# Reading a nanobody interface, side chain by side chain

How do you grip a surface that is oily and charged at once? Our site, on a DUF1653 domain-containing protein from the Bacillus subtilis group, mixes aromatic rings, acidic groups and an arginine. A binder has to cover the rings without burying charges that lack partners.

Here is the target: MAVKELTQYKHYKGDKYTLLTIALPIESMPENVAFARSYAFHTELEEEIDIFNVDNVVYTEKDEFLVIYKRDNSPTIYARPVDMFFGNTNYGGKRFVEVTDDPE

And here is our starting nanobody: EVQLVESGGGTVQPGGSLRLSCEVSGTIVKILYTGWDRQAPGKQRELVATISRNGSTNYADSVKGRFAISRDKDKNTVYLEMNNLKPEDTAVYYCDVMYRDLVTGTYKKSWGQGTQVTVSS

This is the structural model for those sequences.
């Protein structure tokens, strides 16, 4: 089984986001292939970076894994280091929590 | 280190044509892609066209069928042919290149200072 629904996450400040993919580091990108280029806003560098779509795999211009995600109802595409996306905040809870069935 | 020299911008009427050039020079590198971006006043920068190392091209939907990117390997120059220009094409156009520095093994990106394209009646 291959096709998965995109997973929603709730940011600790309350907004909901959709994880689109995890982009691979530039060092893993094939050098001699066709690709599409687009931008994502890197949350930690506070600047737009290139991402590359090779068939169904996304690479980033940075030498790091980045979660590629968007806020619902917004066209802006964000990029965030994987360890930060899935990590804890200064408040001790997860920065993003997967939205599943309503918890009690 | 890679240097970029852009040329070919200017003012044209709607429906007109321009050809932008980007000459790429520098030390020992392996180019991943050369491309064109643009930024209009008050708007975010957007991708226009990309030509990859293997010669494959990709375009923004807004310019497909009107713009064509090509490369002259002998002159290390990339061209953007812009046809049927519209007022919404008005922007500063930037050439950019991503390359691997073969001495350090790291990827780097360079771009030029930009060239103004103005489409007005």
């Amino acid at each position: 089984m291959a096709v998965k629904e995109l997973t929603q996450y709730k940011h600790y400040k309350g907004d909901k986001y959709t994880l689109l993919t995890i982009a691979l580091p530039i060092e893993s990108m094939p050098e001699n292939v066709a690709f599409a280029r687009s931008y994502a806003f890197h949350t930690e560098l506070e600047e737009e970076i290139d991402i590359f779509n090779v068939d169904n795999v996304v690479y980033t211009e940075k030498d790091e894994f980045l979660v590629i995600y968007k806020r619902d109802n917004s066209p802006t595409i964000y990029a965030r280091p994987v360890d930060m996306f899935f990590g804890n905040t200064n408040y001790g809870g997860k920065r993003f929590v997967e939205v599943t069935d309503d918890p009690e | 280190e890679v240097q970029l020299v852009e040329s070919g911008g200017g003012t044209v009427q709607p429906g007109g044509s321009l050809r932008l050039s980007c000459e790429v020079s520098g030390t020992i590198v392996k180019i991943l892609y050369t491309g064109w971006d643009r930024q209009a006043p008050g708007k975010q920068r957007e991708l226009v066209a990309t030509i990859s190392r293997n010669g494959s091209t990709n375009y923004a939907d807004s310019v497909k069928g009107r713009f064509a990117i090509s490369r002259d390997k002998d002159k290390n120059t990339v061209y953007l042919e812009m046809n049927n220009l519209k007022p919404e094409d008005t922007a500063v156009y930037y050439c950019d290149v991503m390359y691997r520095d073969l001495v350090t093994g790291t990827y780097k990106k360079s771009w030029g200072q930009g060239t103004q394209v103005t489409v007005s009646s």

Numbering runs sequentially along each chain, without an antibody scheme. Every structure and outcome you will meet is computed; none is measured.

Mutations are always on the binder, whose variable loops are CDR1, CDR2 and CDR3. We compare each candidate with the current lead, initially the starting nanobody.

## Arg53Gly, Asn58Met, Arg100Asn and Lys109Gln

It would seem that these mutations leave predicted affinity far lower. In the current lead, CDR3's Arg100 forms salt bridges with target Glu27 and Glu31, and Lys109 with target Asp50 and Glu61. In CDR2, Arg53 grazes target Glu31 and Asn32, while Asn58 rests on target Ala36. The candidate has no reliable pose, but removing positive charges from beside acids is a plausible cause.

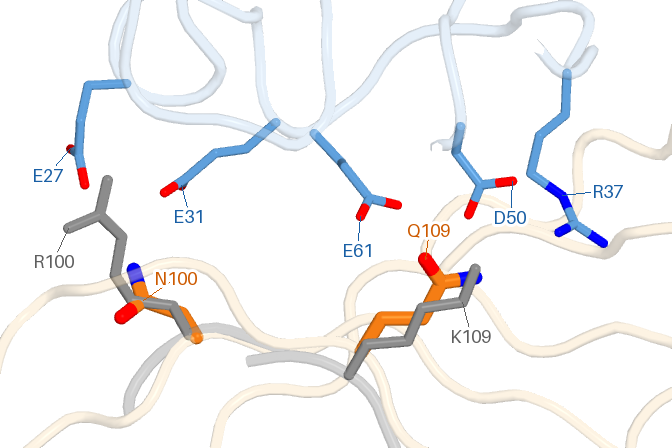
Lys109Gln and Arg100Asn overlaid on the earlier pose, with old side chains gray, new ones orange, and target Glu27, Glu31, Arg37, Asp50 and Glu61 blue. The close-ups each come from a single predicted structure, whose polar contacts are dashed; the text goes by what most predictions agree on, which may be fewer bonds.

## Thr50Lys, Ser52Trp and Asp96Trp

This entry is a large predicted regression. CDR2's small Thr50 and Ser52 lie against target Phe35, while Thr50 and CDR3's Asp96 both engage target Arg37. No convincing complex emerges. The tryptophans may be too bulky, and lysine could repel that arginine.

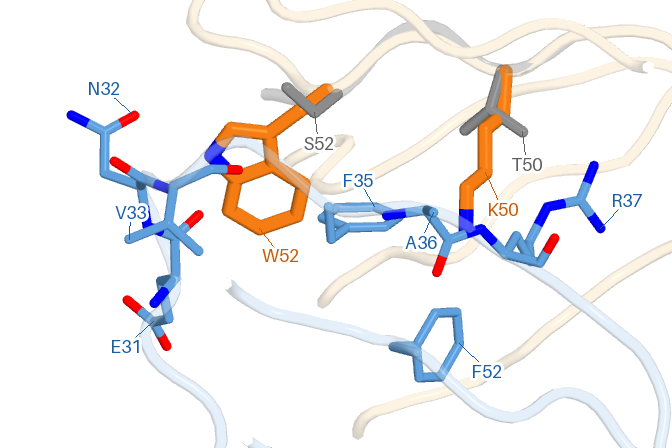
Ser52Trp and Thr50Lys overlaid on the earlier pose near target Phe35 and Arg37.

## Tyr33Asp, Gly35Arg and Ser56Lys

For this variant, computed affinity falls sharply. CDR1's Tyr33 normally contacts target Phe35, Arg37 and Phe52 and hydrogen-bonds to Arg37 and Asp50. Binder Gly35 skims target Arg37, and CDR2's Ser56 touches target Ala34. The new pose is uncertain, but trading a versatile ring for an acid and crowding arginine against arginine both look costly.

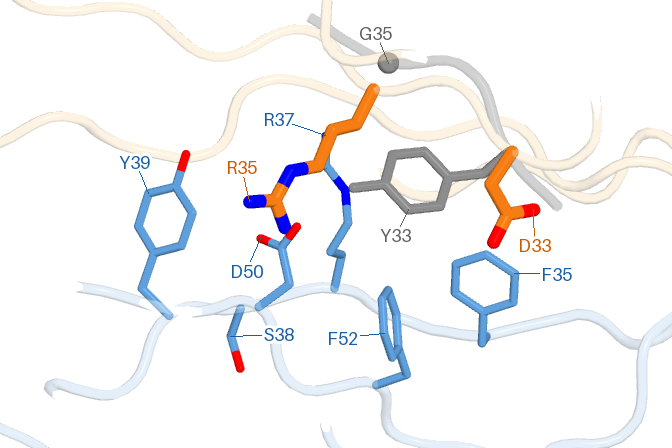
Tyr33Asp and Gly35Arg overlaid on the earlier pose near target Phe35, Arg37, Asp50 and Phe52.

## Ser52Asn and Asp96Glu

This pair appears to leave predicted affinity lower. Both side chains grow, one beside target Phe35 and the other at the salt bridge to target Arg37. Glutamate keeps the charge, so size may be the trouble, though we have no trustworthy pose to check.

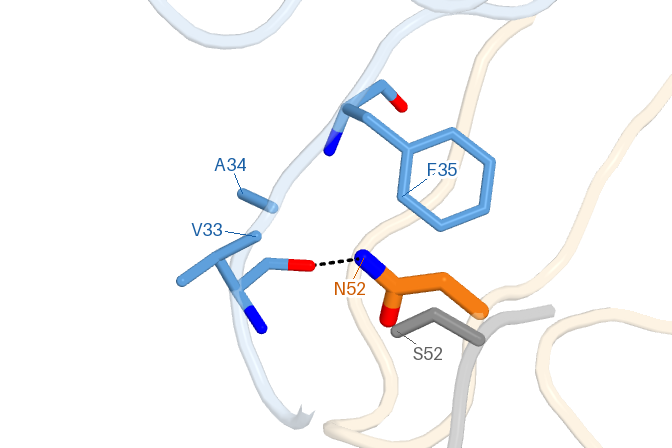
Ser52Asn beside target Val33, Ala34 and Phe35.

## Leu32Ile, Tyr33Met, Asn54Gln and Arg100Tyr

Here the prediction is a major step back. CDR1's Leu32 sits against target Met29 and Glu31, and CDR2's Asn54 hydrogen-bonds to the backbone of target Asn32. The candidate finds no dependable pose. Methionine cannot replace the binder's Tyr33 hydroxyl, nor tyrosine its Arg100 charge, and either loss could contribute.

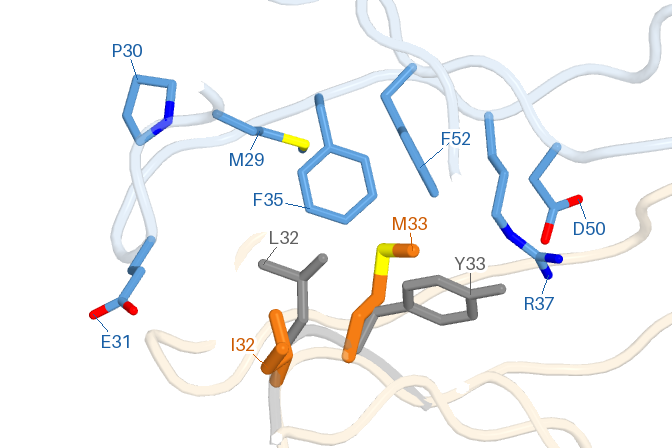
Leu32Ile and Tyr33Met overlaid on the earlier pose near target Met29, Glu31, Phe35, Arg37 and Phe52.

## Leu32Ile, Asn58Gly, Gly105Ile and Lys109Arg

Modelled affinity drops steeply for this combination. Glycine removes the side chain resting on target Ala36, while isoleucine adds bulk where CDR3 brushes target Glu27. Arginine keeps the charge facing target Asp50 and Glu61 but changes its shape. With no credible pose, the cause stays open.

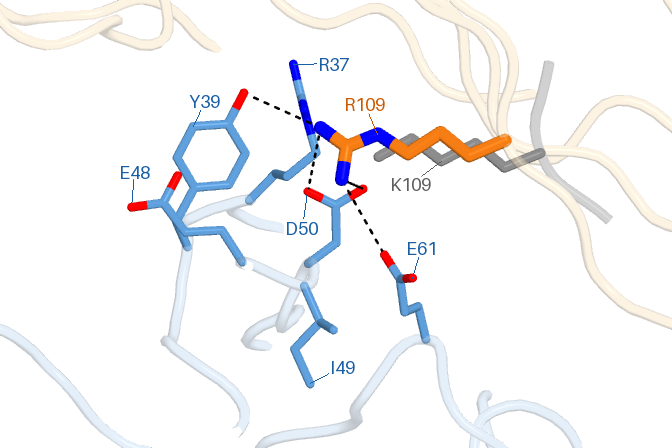
Lys109Arg near target Arg37, Asp50 and Glu61.

## Thr50Ser, Asp96Ile, Gly105Arg and Lys109His

It would seem that these leave predicted affinity about where it was, so the current lead stays. Binder Ser50 and Ile96 give up their predecessors' bonds to target Arg37, His109 trades salt bridges for a hydrogen bond to target Asp50, and Arg105 only brushes target Glu27. Perhaps relieving like-charge encounters, binder Asp96 with target Asp50 and binder Lys109 with target Arg37, offsets the losses.

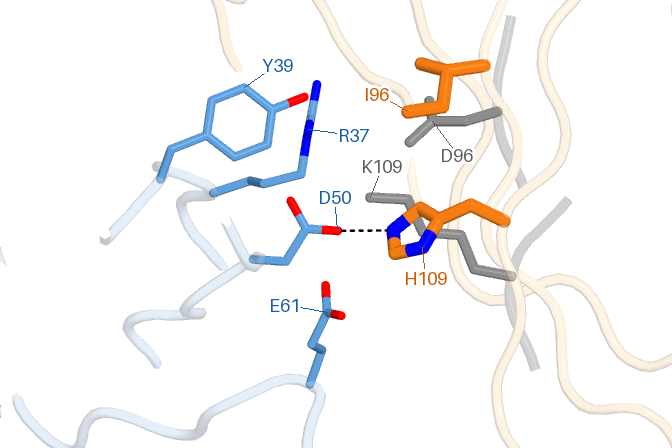
Lys109His and Asp96Ile near target Arg37, Tyr39, Asp50 and Glu61.

## Thr50Val, Ser52His, Asp96Tyr and Arg100Asn

Against the current lead, this is a large computed setback. Valine lacks the hydroxyl that bonds to target Arg37, rings replace small residues near target Phe35 and Arg37, and asparagine cannot form salt bridges with the target's glutamates. The placement is unresolved, so these remain suspects.

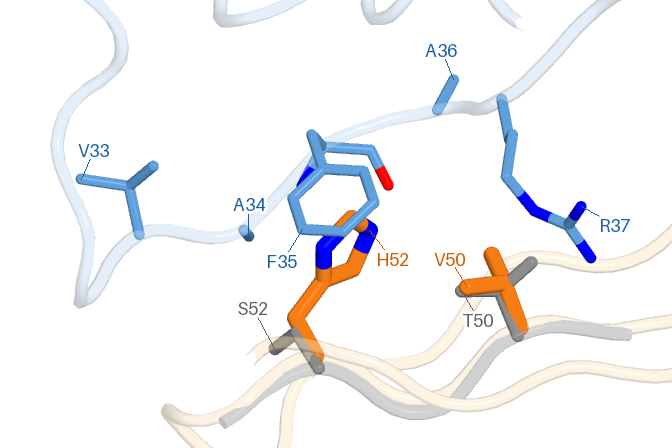
Ser52His and Thr50Val overlaid on the earlier pose near target Phe35 and Arg37.

## Gly35Tyr and Arg100Asn

This variant's expected affinity is greatly decreased, and no firm pose survives. There may be no room for a ring where binder Gly35 approaches target Arg37. Alternatively, the lost charge beside target Glu27 and Glu31 may be responsible.

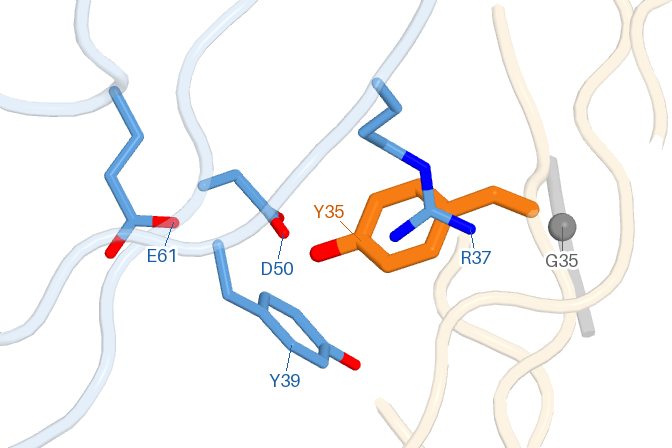
Gly35Tyr overlaid on the earlier pose near target Arg37, Tyr39 and Asp50.

## Ser52Ala and Asn58Gln

These mutations seem to leave predicted affinity higher, and both pass into the current lead. Binder Ala52 keeps the contact with target Phe35, offering the ring a small nonpolar surface. The longer Gln58 still touches target Ala36 but now reaches Arg37, hydrogen-bonding to its backbone. Together they apparently outweigh the contacts lost between binder Met98 and target Phe52, and binder Arg100 and target Glu27.

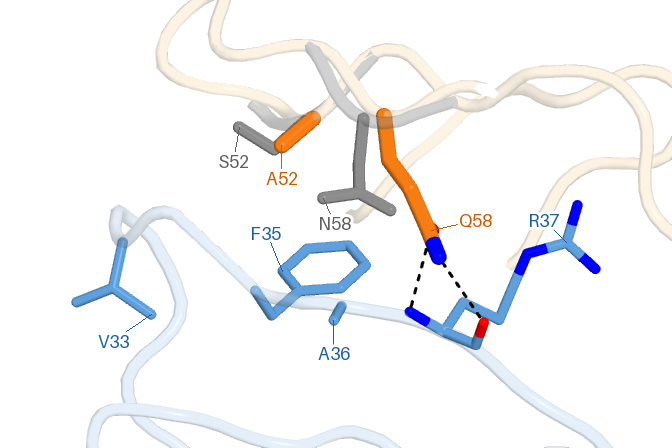
Asn58Gln and Ser52Ala beside target Phe35, Ala36 and Arg37.

## Val29Ile, Lys30Arg, Leu32Ile and Met98Phe

This entry is a predicted improvement, and we carry all four forward. In CDR3, Met98 touches target Glu61, whereas Phe98 also reaches target Ile26 and Phe52. A broad ring plausibly suits those hydrophobic neighbours, though no candidate isolates it. In CDR1, Arg30 preserves the salt bridge to target Glu31, Ile32 leaves that glutamate and grazes target Phe35, and Ile29 makes no lasting contact. Notice that Leu32Ile has now accompanied both losses and a gain.

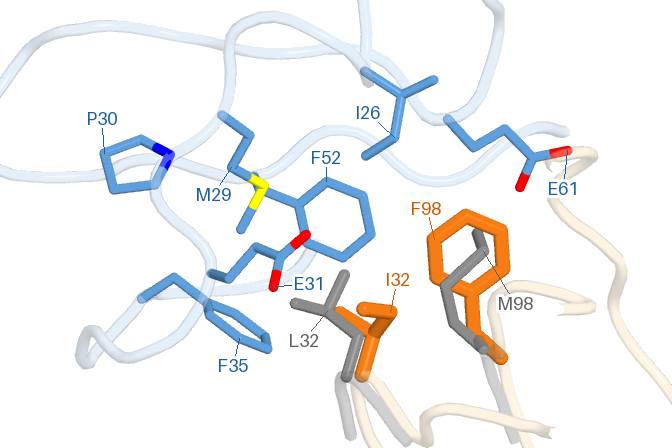
Met98Phe and Leu32Ile near target Ile26, Glu31, Phe35, Phe52 and Glu61.

## Ile32Leu, Ala52Leu, Arg53Ser and Gln58Asn

Computed affinity decreases heavily here. Binder positions 32 and 53 remain marginal contacts, but Asn58 loses the backbone bond to target Arg37. Leu52 touches target Ala34 as well as Phe35, while binder Asn54 and Ser56 lose their packing against target residues 32 to 34. The larger leucine may be propping CDR2 away.

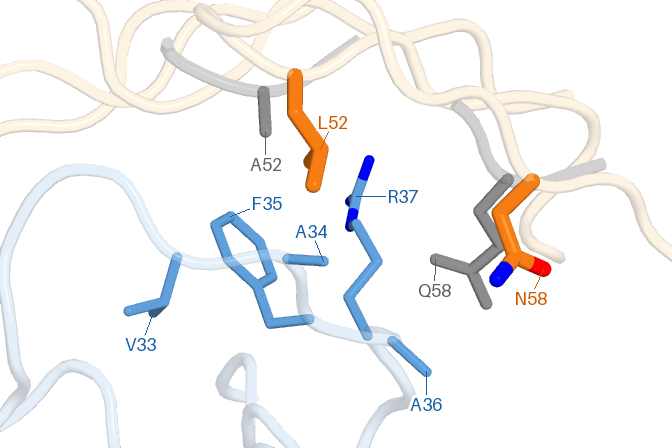
Ala52Leu and Gln58Asn beside target Ala34, Phe35, Ala36 and Arg37.

## Asn54Ala and Tyr107Arg

It would seem that this pair leaves predicted affinity much lower. Binder Ala54 keeps target Val33 but lets go of Asn32. CDR3's Arg107 retains the tyrosine's contact with target Ile26, adding backbone hydrogen bonds to Ile26 and Met29 and a salt bridge to Glu31. Those gains do not explain the result; the lost amide or ring may matter more.

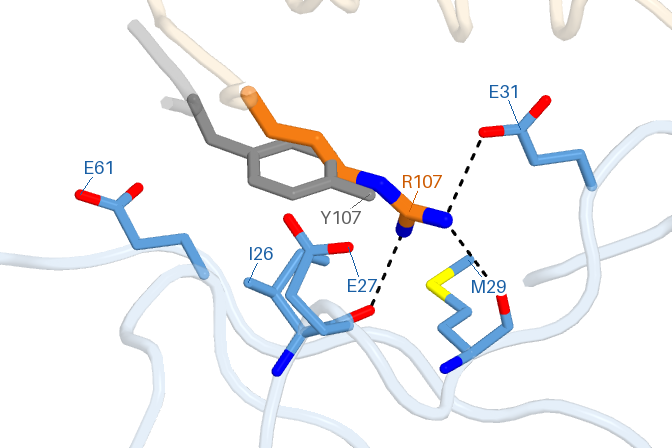
Tyr107Arg near target Ile26, Met29 and Glu31.

## Phe98Val and Tyr107Val

The model marks this as a severe regression. Both binder valines still touch target Ile26, and Val107 gains contact and a backbone hydrogen bond with target Glu27. But Val98 no longer reaches target Phe52 or Glu61, and binder Tyr33 loses its hydrogen bond to target Arg37. Valines probably cover too little of this patch.

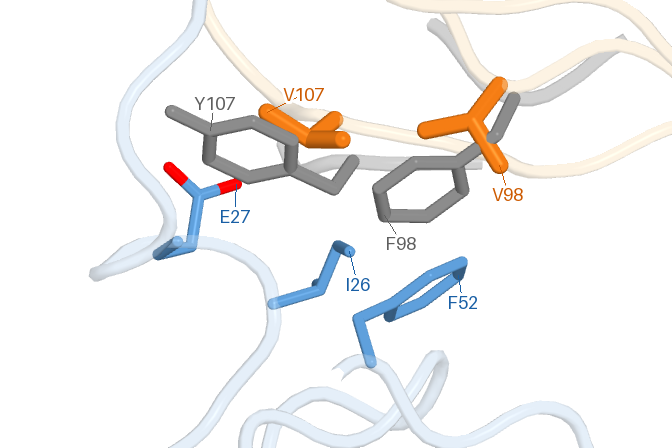
Tyr107Val and Phe98Val near target Ile26, Glu27 and Phe52, with the old binder overlaid on the new pose.

## Ile28Gly, Asp96Gly and Thr106Lys

Predicted affinity increases for this variant, which becomes the current lead. Binder Gly96 surrenders the salt bridge to target Arg37, and positions 28 in CDR1 and 106 in CDR3 have no persistent target contact before or after. Binder Lys109 is no longer close to target Arg37, which may ease repulsion, but the contacts offer no clear explanation.

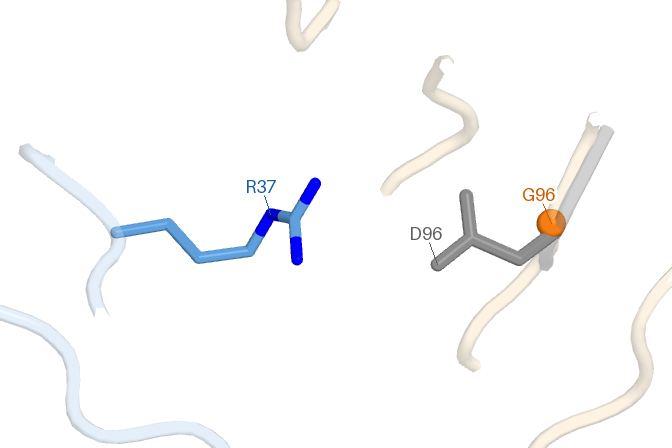
Asp96Gly beside target Arg37.

## Arg53Gly, Thr57Val and Val103Ile

These appear to leave predicted affinity essentially unchanged, so we keep the current lead. Binder Arg53 now hydrogen-bonds to target Asn32; glycine loses that contact, while binder Arg30 gains packing against target Glu31. CDR2's position 57 and CDR3's position 103 make no sustained contact with either side chain. The Arg53 bond looks dispensable in this setting.

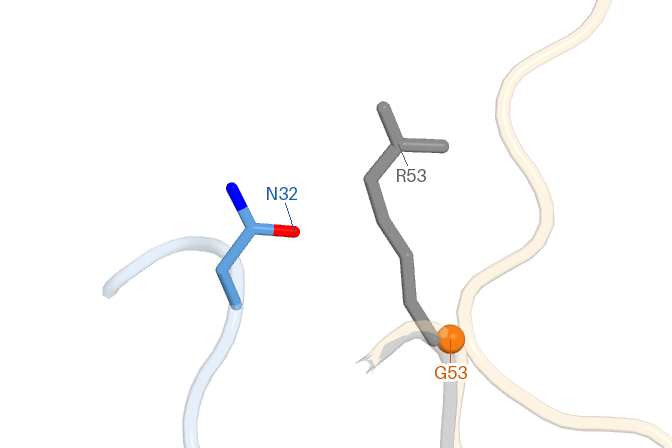
Arg53Gly beside target Asn32.

## What this target wants

The best design overall combines Ile28Gly, Val29Ile, Lys30Arg, Leu32Ile, Ser52Ala, Asn58Gln, Asp96Gly, Met98Phe and Thr106Lys. It is predicted to bind far better than the starting nanobody, with moderate confidence in the interface.

Here is its sequence: EVQLVESGGGTVQPGGSLRLSCEVSGTGIRIIYTGWDRQAPGKQRELVATIARNGSTQYADSVKGRFAISRDKDKNTVYLEMNNLKPEDTAVYYCGVFYRDLVTGKYKKSWGQGTQVTVSS

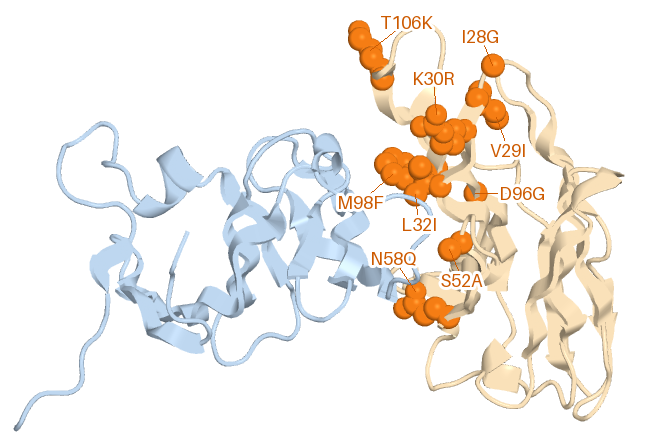
The final complex, with the target pale blue, the binder pale orange, and side chains that differ from the start as orange spheres.

Because mutations travel in groups, our lessons are inferences. The predictions favor aromatic binder residues: Tyr33 among target Phe35, Arg37, Asp50 and Phe52, Phe98 across target Ile26 and Phe52, and Tyr107 against target Ile26.

They favor polar partners for target Arg37, namely the binder's framework Asp37, Thr50 and a Gln58 long enough to reach the backbone. Binder Asn54 supplies an amide for target Asn32. Around these, binder Arg30, Arg100 and Lys109 answer target Glu31, Glu27, and Asp50 with Glu61, respectively, although histidine at 109 is tolerated in one combination.

Finally, the predictions favor small side chains at binder positions 35 and 52, and need no acid at 96. They argue against crowding those small positions, stripping out the aromatic rings or neutralizing Arg100, and they warn that extra contacts alone do not make a better design.